Target, a monooxygenase from Acetobacteraceae: MADGPVVIFVDFANHDFSAERTEALKPMAEEIGRAPGFLWKIWTEDRQAGRAGGVYLFSSRALAETYVEAHRLRLAKRGVHEMVAEYRSINATLSAINHAPVGQLPSGQ

Starting nanobody (VHH), numbered sequentially rather than by an antibody scheme: QVQLVESGGGLVQPGRSLRLSCAASGYDIDLGATAWYRQAPGKQRELVASINIFDTTDYADSVKGRFTISRDNGKNTVYLQMNSLKPEDTAVYYCNVIYSDYWGQGTQVTVSS

Co-folded model of the target and the binder:
């Protein structure tokens, strides 16, 4: 039985929110979209607190964990050592009522 | 303002080595995957090697075991170490940030007796 989809929350320090930075990150966004198990990402910012990150949907917990560890290592090489990552299972029934883009969840059919 | 500048090409004898450099300015080279392509006269451009944002590398079959791609984020530079060069490796070598319009102008590599 494959694990069901998981939501991950990632958060780390960031101080550049310019349009130029967004343009420079487009190649990274393309690369992230090709990670095994990736389904979608909402890129998130908190300009006042100096934080960036994302909310992701992955097809399984195992693939999400592999991604998070690789991402943590990449950020550490840039001197960002305090990346927060949290994992949550999805209540598919309730999420479907609100039309969340998780209604086609692969689970232990 | 984004520039990729290749260097390190030249004329060498078969069996020798060269190291190509792709120096970036106006762009942090670790924000995307970088690839080396090559194009011989009259031929289509072909992918030679790539390194992604997680340092995972990939190589064309024709260069596996002979070429090594690497990245030095401190120097904002990607390298292609080319060992055991063959006449078939003769081409203009270009670096590119994958999924972007960022290309270098190319550096000529000629492998000839």
């Amino acid at each position: 039985m494959a694990d069901g989809p998981v939501v991950i929350f990632v958060d780390f320090a960031n101080h550049d929110f310019s349009a130029e930075r967004t343009e420079a990150l487009k190649p990274m966004a393309e690369e992230i979209g090709r990670a095994p198990g990736f389904l979608w990402k909402i890129w998130t910012e908190d300009r006042q607190a100096g934080r960036a990150g994302g909310v992701y949907l992955f097809s399984s917990r195992a693939l999400a964990e592999t991604y998070v560890e690789a991402h943590r290592l990449r950020l550490a090489k840039r001197g960002v050592h305090e990346m927060v990552a949290e994992y949550r299972s999805i209540n598919a029934t309730l999420s479907a009522i609100n039309h969340a883009p998780v209604g086609q969840l692969p689970s232990g059919q | 303002q984004v520039q990729l500048v290749e260097s390190g090409g030249g004329l060498v004898q078969p069996g020798r080595s060269l190291r190509l450099s792709c120096a970036a300015s106006g762009y942090d080279i670790d924000l995307g995957a970088t690839a080396w392509y090559r194009q011989a006269p009259g031929k289509q451009r072909e992918l030679v090697a790539s390194i992604n944002i997680f340092d995972t590398t990939d190589y064309a079959d024709s260069v596996k075991g002979r070429f090594t791609i690497s990245r030095d984020n401190g120097k904002n530079t990607v390298y292609l170490q080319m060992n055991s060069l063959k006449p078939e490796d003769t081409a203009v070598y270009y670096c590119n940030v994958i999924y972007s319009d960022y290309w270098g102008q190319g550096t000529q590599v000629t492998v000839s007796s």

The site lay mostly on helices, along two stretches of the target. One ran from R21 to A35 and mixed nonpolar residues (A24, L25, P27, M28, I32) with charged ones such as E31 and R34. The other carried Y67, A70 and H71, followed by the basic R74, K77 and R78. All structures and binding effects described here were predicted by computer, and none was measured at the bench. Each round made swaps in the parent, the best design up to that point.

Round 1 paired T34P in the binder's CDR1 with I98P in CDR3. T34 had no lasting contact with the target, and I98 only grazed target P27. The modelled interface deteriorated sharply, and the variant could not be placed reliably. Proline restricts the backbone and removes an amide hydrogen, so it may have distorted the binder, though neither swap could be blamed alone.

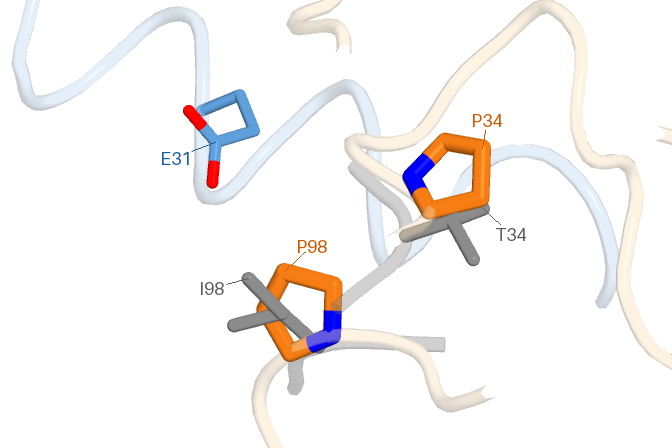
T34P and I98P near target E31, with old side chains in gray, new ones in orange and the target in blue. Only one of the repeated predictions is pictured each time, with dashes for its possible hydrogen bonds; a bond that most other predictions lack is treated as absent in the text.

Round 2 tried Y99R in CDR3, where the tyrosine lay against target E30, E31 and R34 and hydrogen-bonded to R34. Predicted affinity was lower, and no dependable binding mode emerged. In this parent, arginine apparently could not make up for the lost ring.

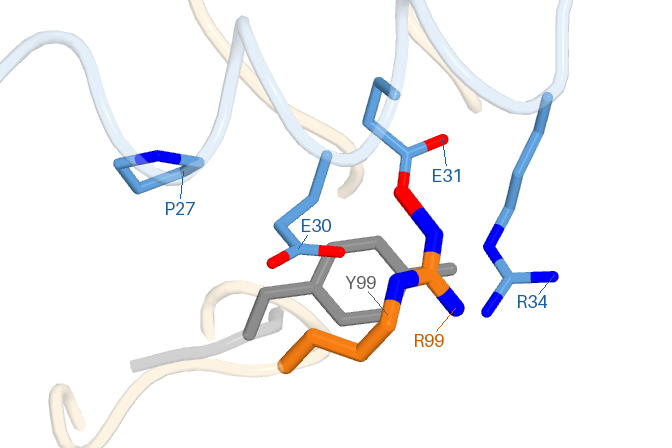
Y99R beside target P27, E30, E31 and R34.

In round 3, D30S replaced a CDR1 aspartate that rested on target R78 and formed a salt bridge with it. The swap was expected to reduce affinity greatly. It left the binder's position uncertain, plausibly because a short, neutral serine could not pair with this basic patch as the carboxylate had.

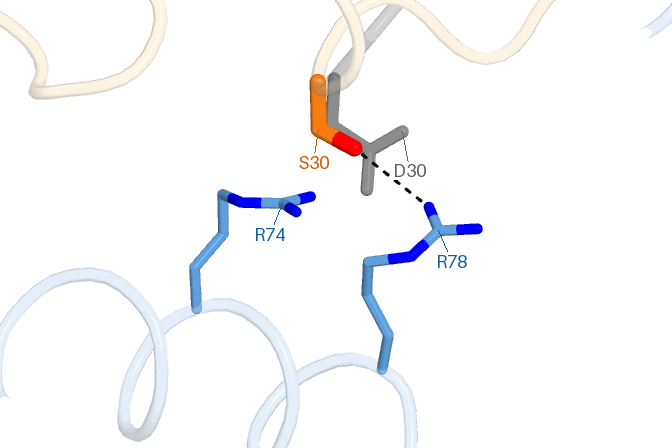
D30S with target R74 and R78.

Round 4 made A33S in CDR1, at an alanine touching target E31. Predicted affinity was essentially unchanged, and the parent stayed. The serine hydrogen-bonded to E31 and binder D30 gained a backbone hydrogen bond to target R74, while binder I53 lost its contact with E31. The gains and the loss may have cancelled out.

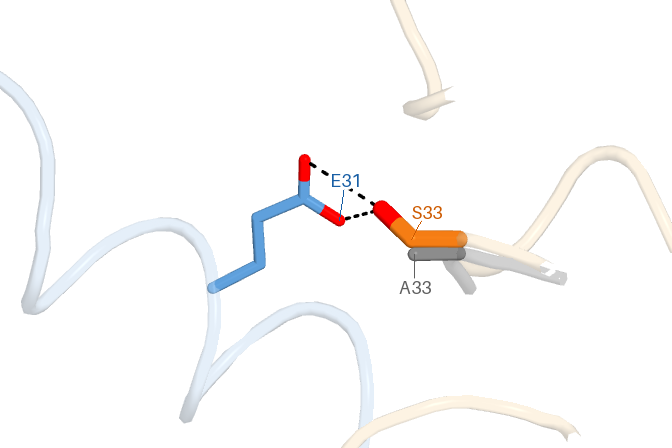
A33S next to target E31.

Round 5 used Y99N to replace the ring that contacted target E30, E31 and R34. Predicted affinity was much lower, with no trustworthy pose. Asparagine can form hydrogen bonds, but probably lacked the reach to meet this surface.

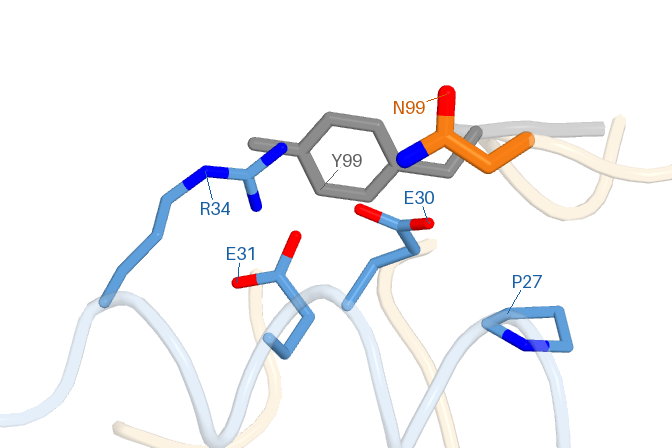
Y99N beside target P27, E30, E31 and R34.

Round 6 returned to the alanine against target E31 with A33V. The modelled interface deteriorated badly, and no clear pose remained. Valine branches right next to the backbone, a shape that may have been hard to accommodate here.

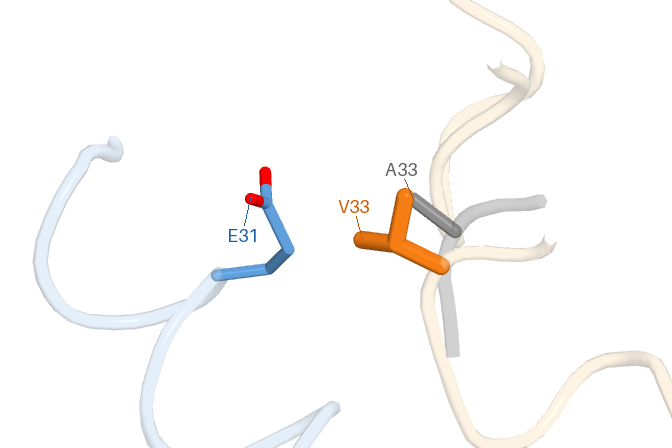
A33V next to target E31.

Round 7 moved to CDR2 with F54V. The phenylalanine sat against target Y67, A70 and H71. A large drop in predicted affinity followed, and the complex became ill-defined. Valine was likely too small to cover the patch that the aromatic ring had occupied.

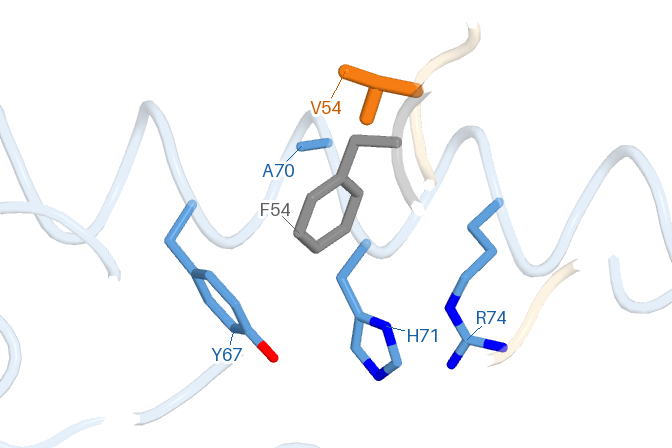
F54V among target Y67, A70, H71 and R74.

In round 8, Y99D put an acid in place of the tyrosine lying on target E30, E31 and R34. This was expected to reduce affinity severely, and no reliable arrangement was found. Although aspartate could in principle pair with R34, it was probably too short and may have been repelled by the glutamates.

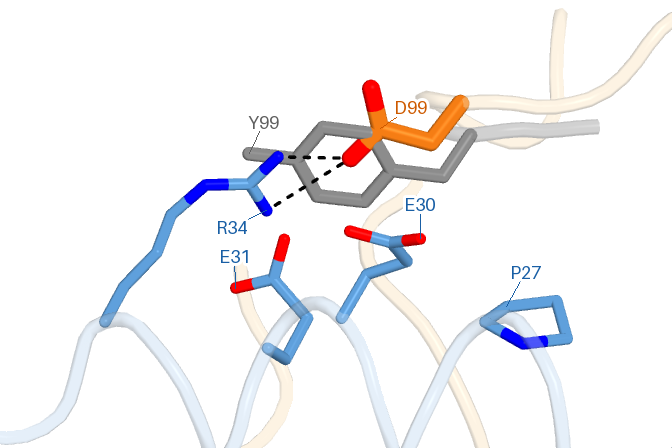
Y99D beside target P27, E30, E31 and R34.

Round 9 tested I98N, at the CDR3 isoleucine that brushed target P27. The modelled interface improved, and the variant became the parent. N98 settled against P27 and hydrogen-bonded to target E30. Binder Y27 also reached P27, and binder D30 gained a salt bridge and a backbone hydrogen bond with target R74. In exchange, binder D28 lost its salt bridge to target R78, and binder V97 and Y99 came off target P27 and E30, respectively. The benefit may have come from this broader adjustment as much as from the amide itself.

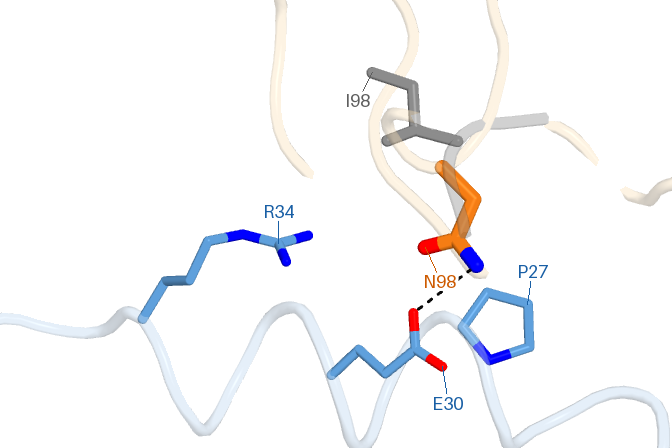
I98N with target P27, E30 and R34.

Round 10 applied D30F to the aspartate that now formed salt bridges with target R74 and R78. Predicted affinity was lower. F30 kept the backbone hydrogen bond to R74 and leaned on R78, and binder D28 regained its bridge to R78, but binder N98 lost its hydrogen bond to target E30. Nonpolar contact seemed an incomplete substitute for charge pairing at this position.

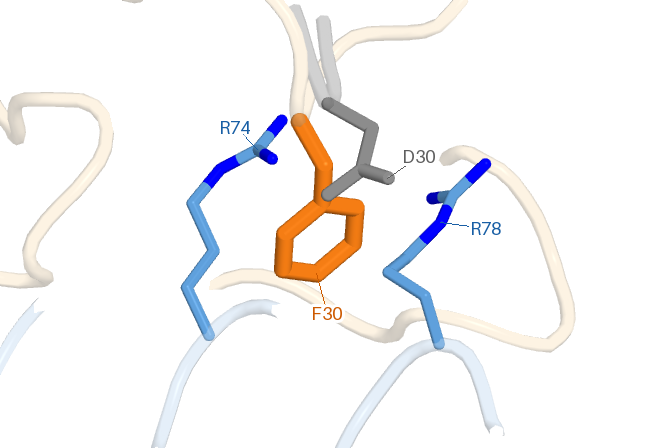
D30F with target R74 and R78.

Round 11 introduced N52R in CDR2, where the asparagine touched target E31. The modelled interface deteriorated, even though R52 formed a salt bridge with E31 and lay against both it and target R34. The contacts did not explain the loss, although confining a long cation near R34 may have carried a cost.

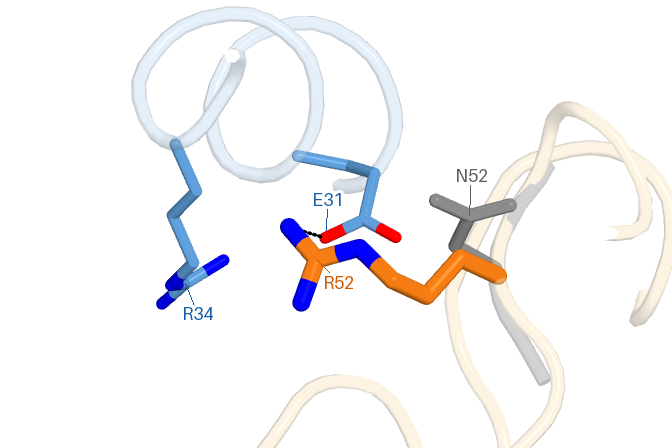
N52R near target E31 and R34.

In round 12, Y27S exchanged the CDR1 tyrosine resting on target P27. Predicted affinity fell steeply, and the binder had no convincing placement. A small polar residue may have lacked the nonpolar bulk that supported this loop.

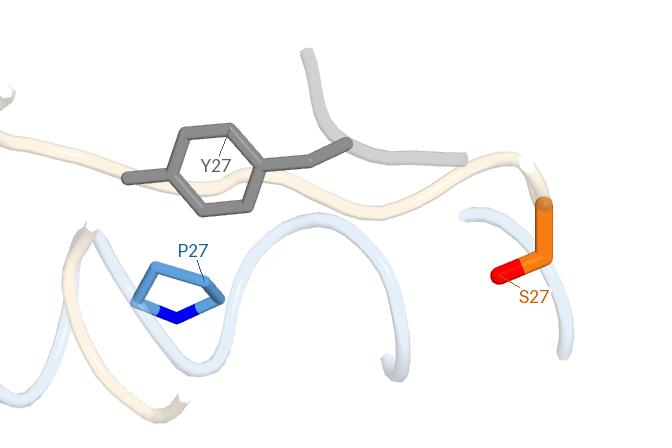
Y27S near target P27, with the variant overlaid on the parent's pose.

Round 13 repeated Y99R, now in the parent carrying N98, where the tyrosine lay only against target R34. The swap was expected to enhance affinity and was carried forward. R99 formed a salt bridge with target E31 and stayed against R34 despite their like charges, while binder N98 lost its hydrogen bond to target E30. Only I98N separated this parent from that of round 2, which suggested that it had left the tyrosine less useful or the arginine better placed.

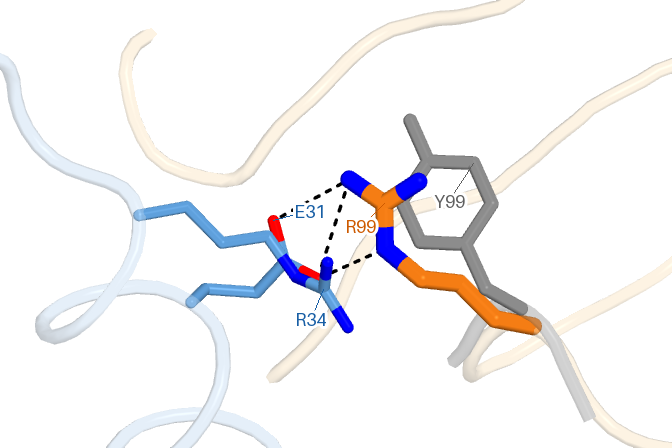
Y99R with target E31 and R34.

Round 14 made L31I in CDR1. The leucine nestled against target A24 and L25, and its backbone hydrogen-bonded to that of target M28. The modelled interface deteriorated markedly. I31 kept the backbone bond but leaned on M28 instead of A24 and L25. Binder Y27 also left target P27, and binder D30 lost its salt bridge to target R74. Moving the side-chain branch closer to the backbone seemed enough to unsettle the surrounding loop.

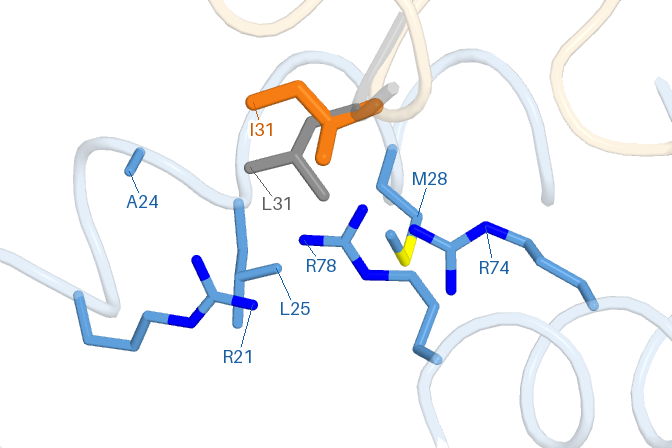
L31I among target R21, A24, L25, M28, R74 and R78.

Round 15 added a methyl group with G32A, at a CDR1 glycine in faint contact with target P27 and E31. Predicted affinity was far lower. The alanine touched the same residues just as lightly, and binder N98 regained its hydrogen bond to target E30, so the contacts offered no explanation. The loop may have needed a backbone geometry that favors glycine.

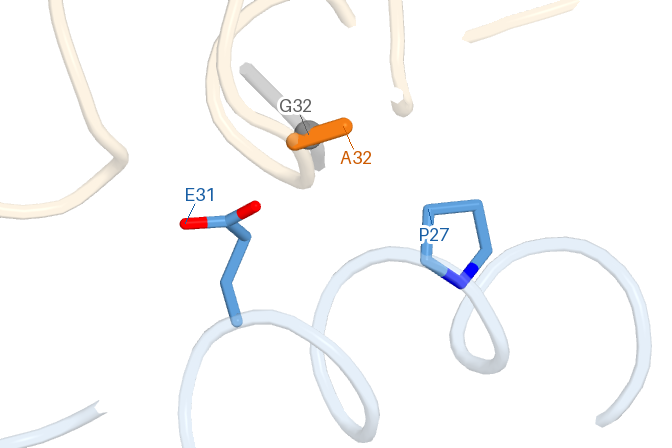
G32A near target P27 and E31.

Round 16 revisited the tyrosine on target P27 with Y27L. Predicted affinity was higher, making this the new parent. L27 had no persistent contact with the target, so direct interactions did not account for the gain. Taken with the serine result, this hinted that a sizeable nonpolar residue here helped shape CDR1.

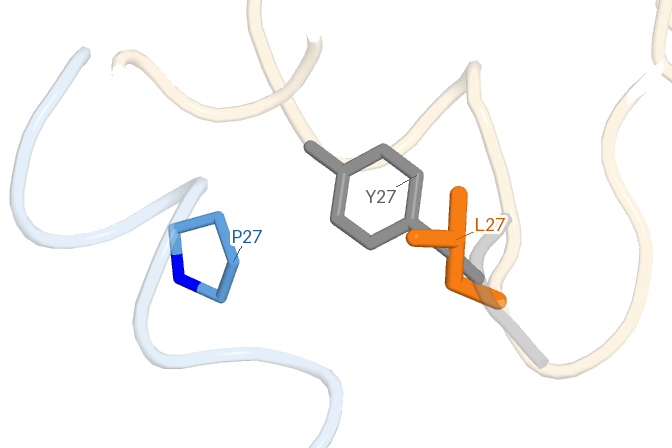
Y27L near target P27.

Round 17 combined I53E and N98V. In CDR2, I53 touched target E31 and made a backbone hydrogen bond to target R74, while N98 in CDR3 rested on target P27. Together the swaps were expected to reduce affinity greatly, and the pose became uncertain. A glutamate beside E31 may have been repelled, or valine may have undone the benefit of N98, but the effects could not be separated.

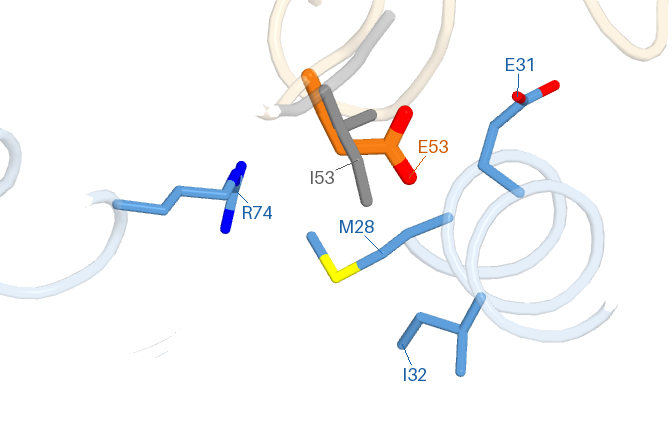
I53E among target M28, E31, I32 and R74, with the variant overlaid on the parent's pose.

Round 18 brought together A33H and F54W. The alanine touched target E31, and the phenylalanine lay against target Y67, A70, H71 and R74. The modelled interface improved, and both swaps were kept. H33 stayed against E31. W54 retained Y67, A70 and R74, hydrogen-bonded to H71 and extended to target E31 and I32, while binder I53 gained contact with target M28. The larger indole plausibly helped by spanning both helical stretches, though neither swap was tested alone.

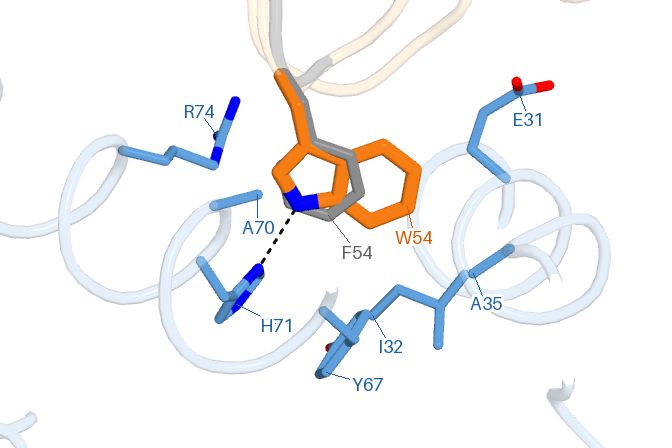
F54W among target E31, I32, A35, Y67, A70, H71 and R74.

That variant was the best overall, carrying Y27L, A33H, F54W, I98N and Y99R. Its interface was modelled with confidence, and its predicted affinity was much higher than that of the starting nanobody.

Final design: QVQLVESGGGLVQPGRSLRLSCAASGLDIDLGHTAWYRQAPGKQRELVASINIWDTTDYADSVKGRFTISRDNGKNTVYLQMNSLKPEDTAVYYCNVNRSDYWGQGTQVTVSS

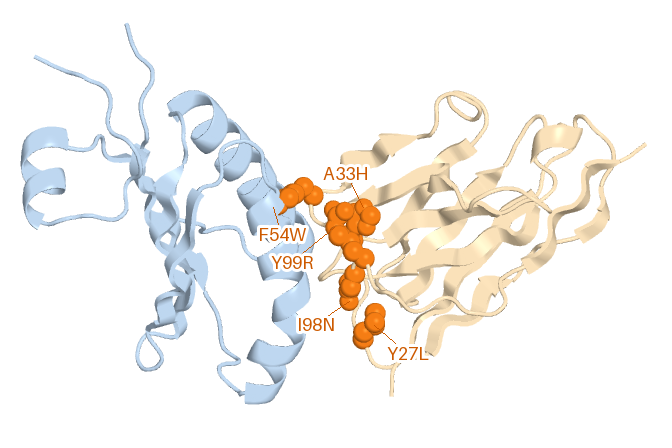
The whole final complex, with the target in pale blue, the binder in pale orange and side chains that differ from the start as orange spheres.

Against this target, the predictions favored acidic side chains facing the basic helix, with binder D30 pairing with target R74 and R78, and binder D55, which was never varied, with target K77. They favored leucine at binder position 31 against target A24 and L25, glycine at 32, and a large aromatic at 54 against target Y67, A70 and H71, with the nonpolar binder I53 alongside. In CDR3 they preferred asparagine at 98 on target P27 and, once that was present, arginine at 99 reaching target E31. Binder position 27 did best with leucine, and position 33 accepted alanine, serine or, together with W54, histidine.

The predictions disfavored removing the binder's charge at 30, placing small side chains at 27, 54 or 99, branching next to the backbone at 31 or 33, and introducing alanine at 32 or arginine at 52. They also argued against prolines at 34 and 98 and against I53E with N98V, each tested only as a pair.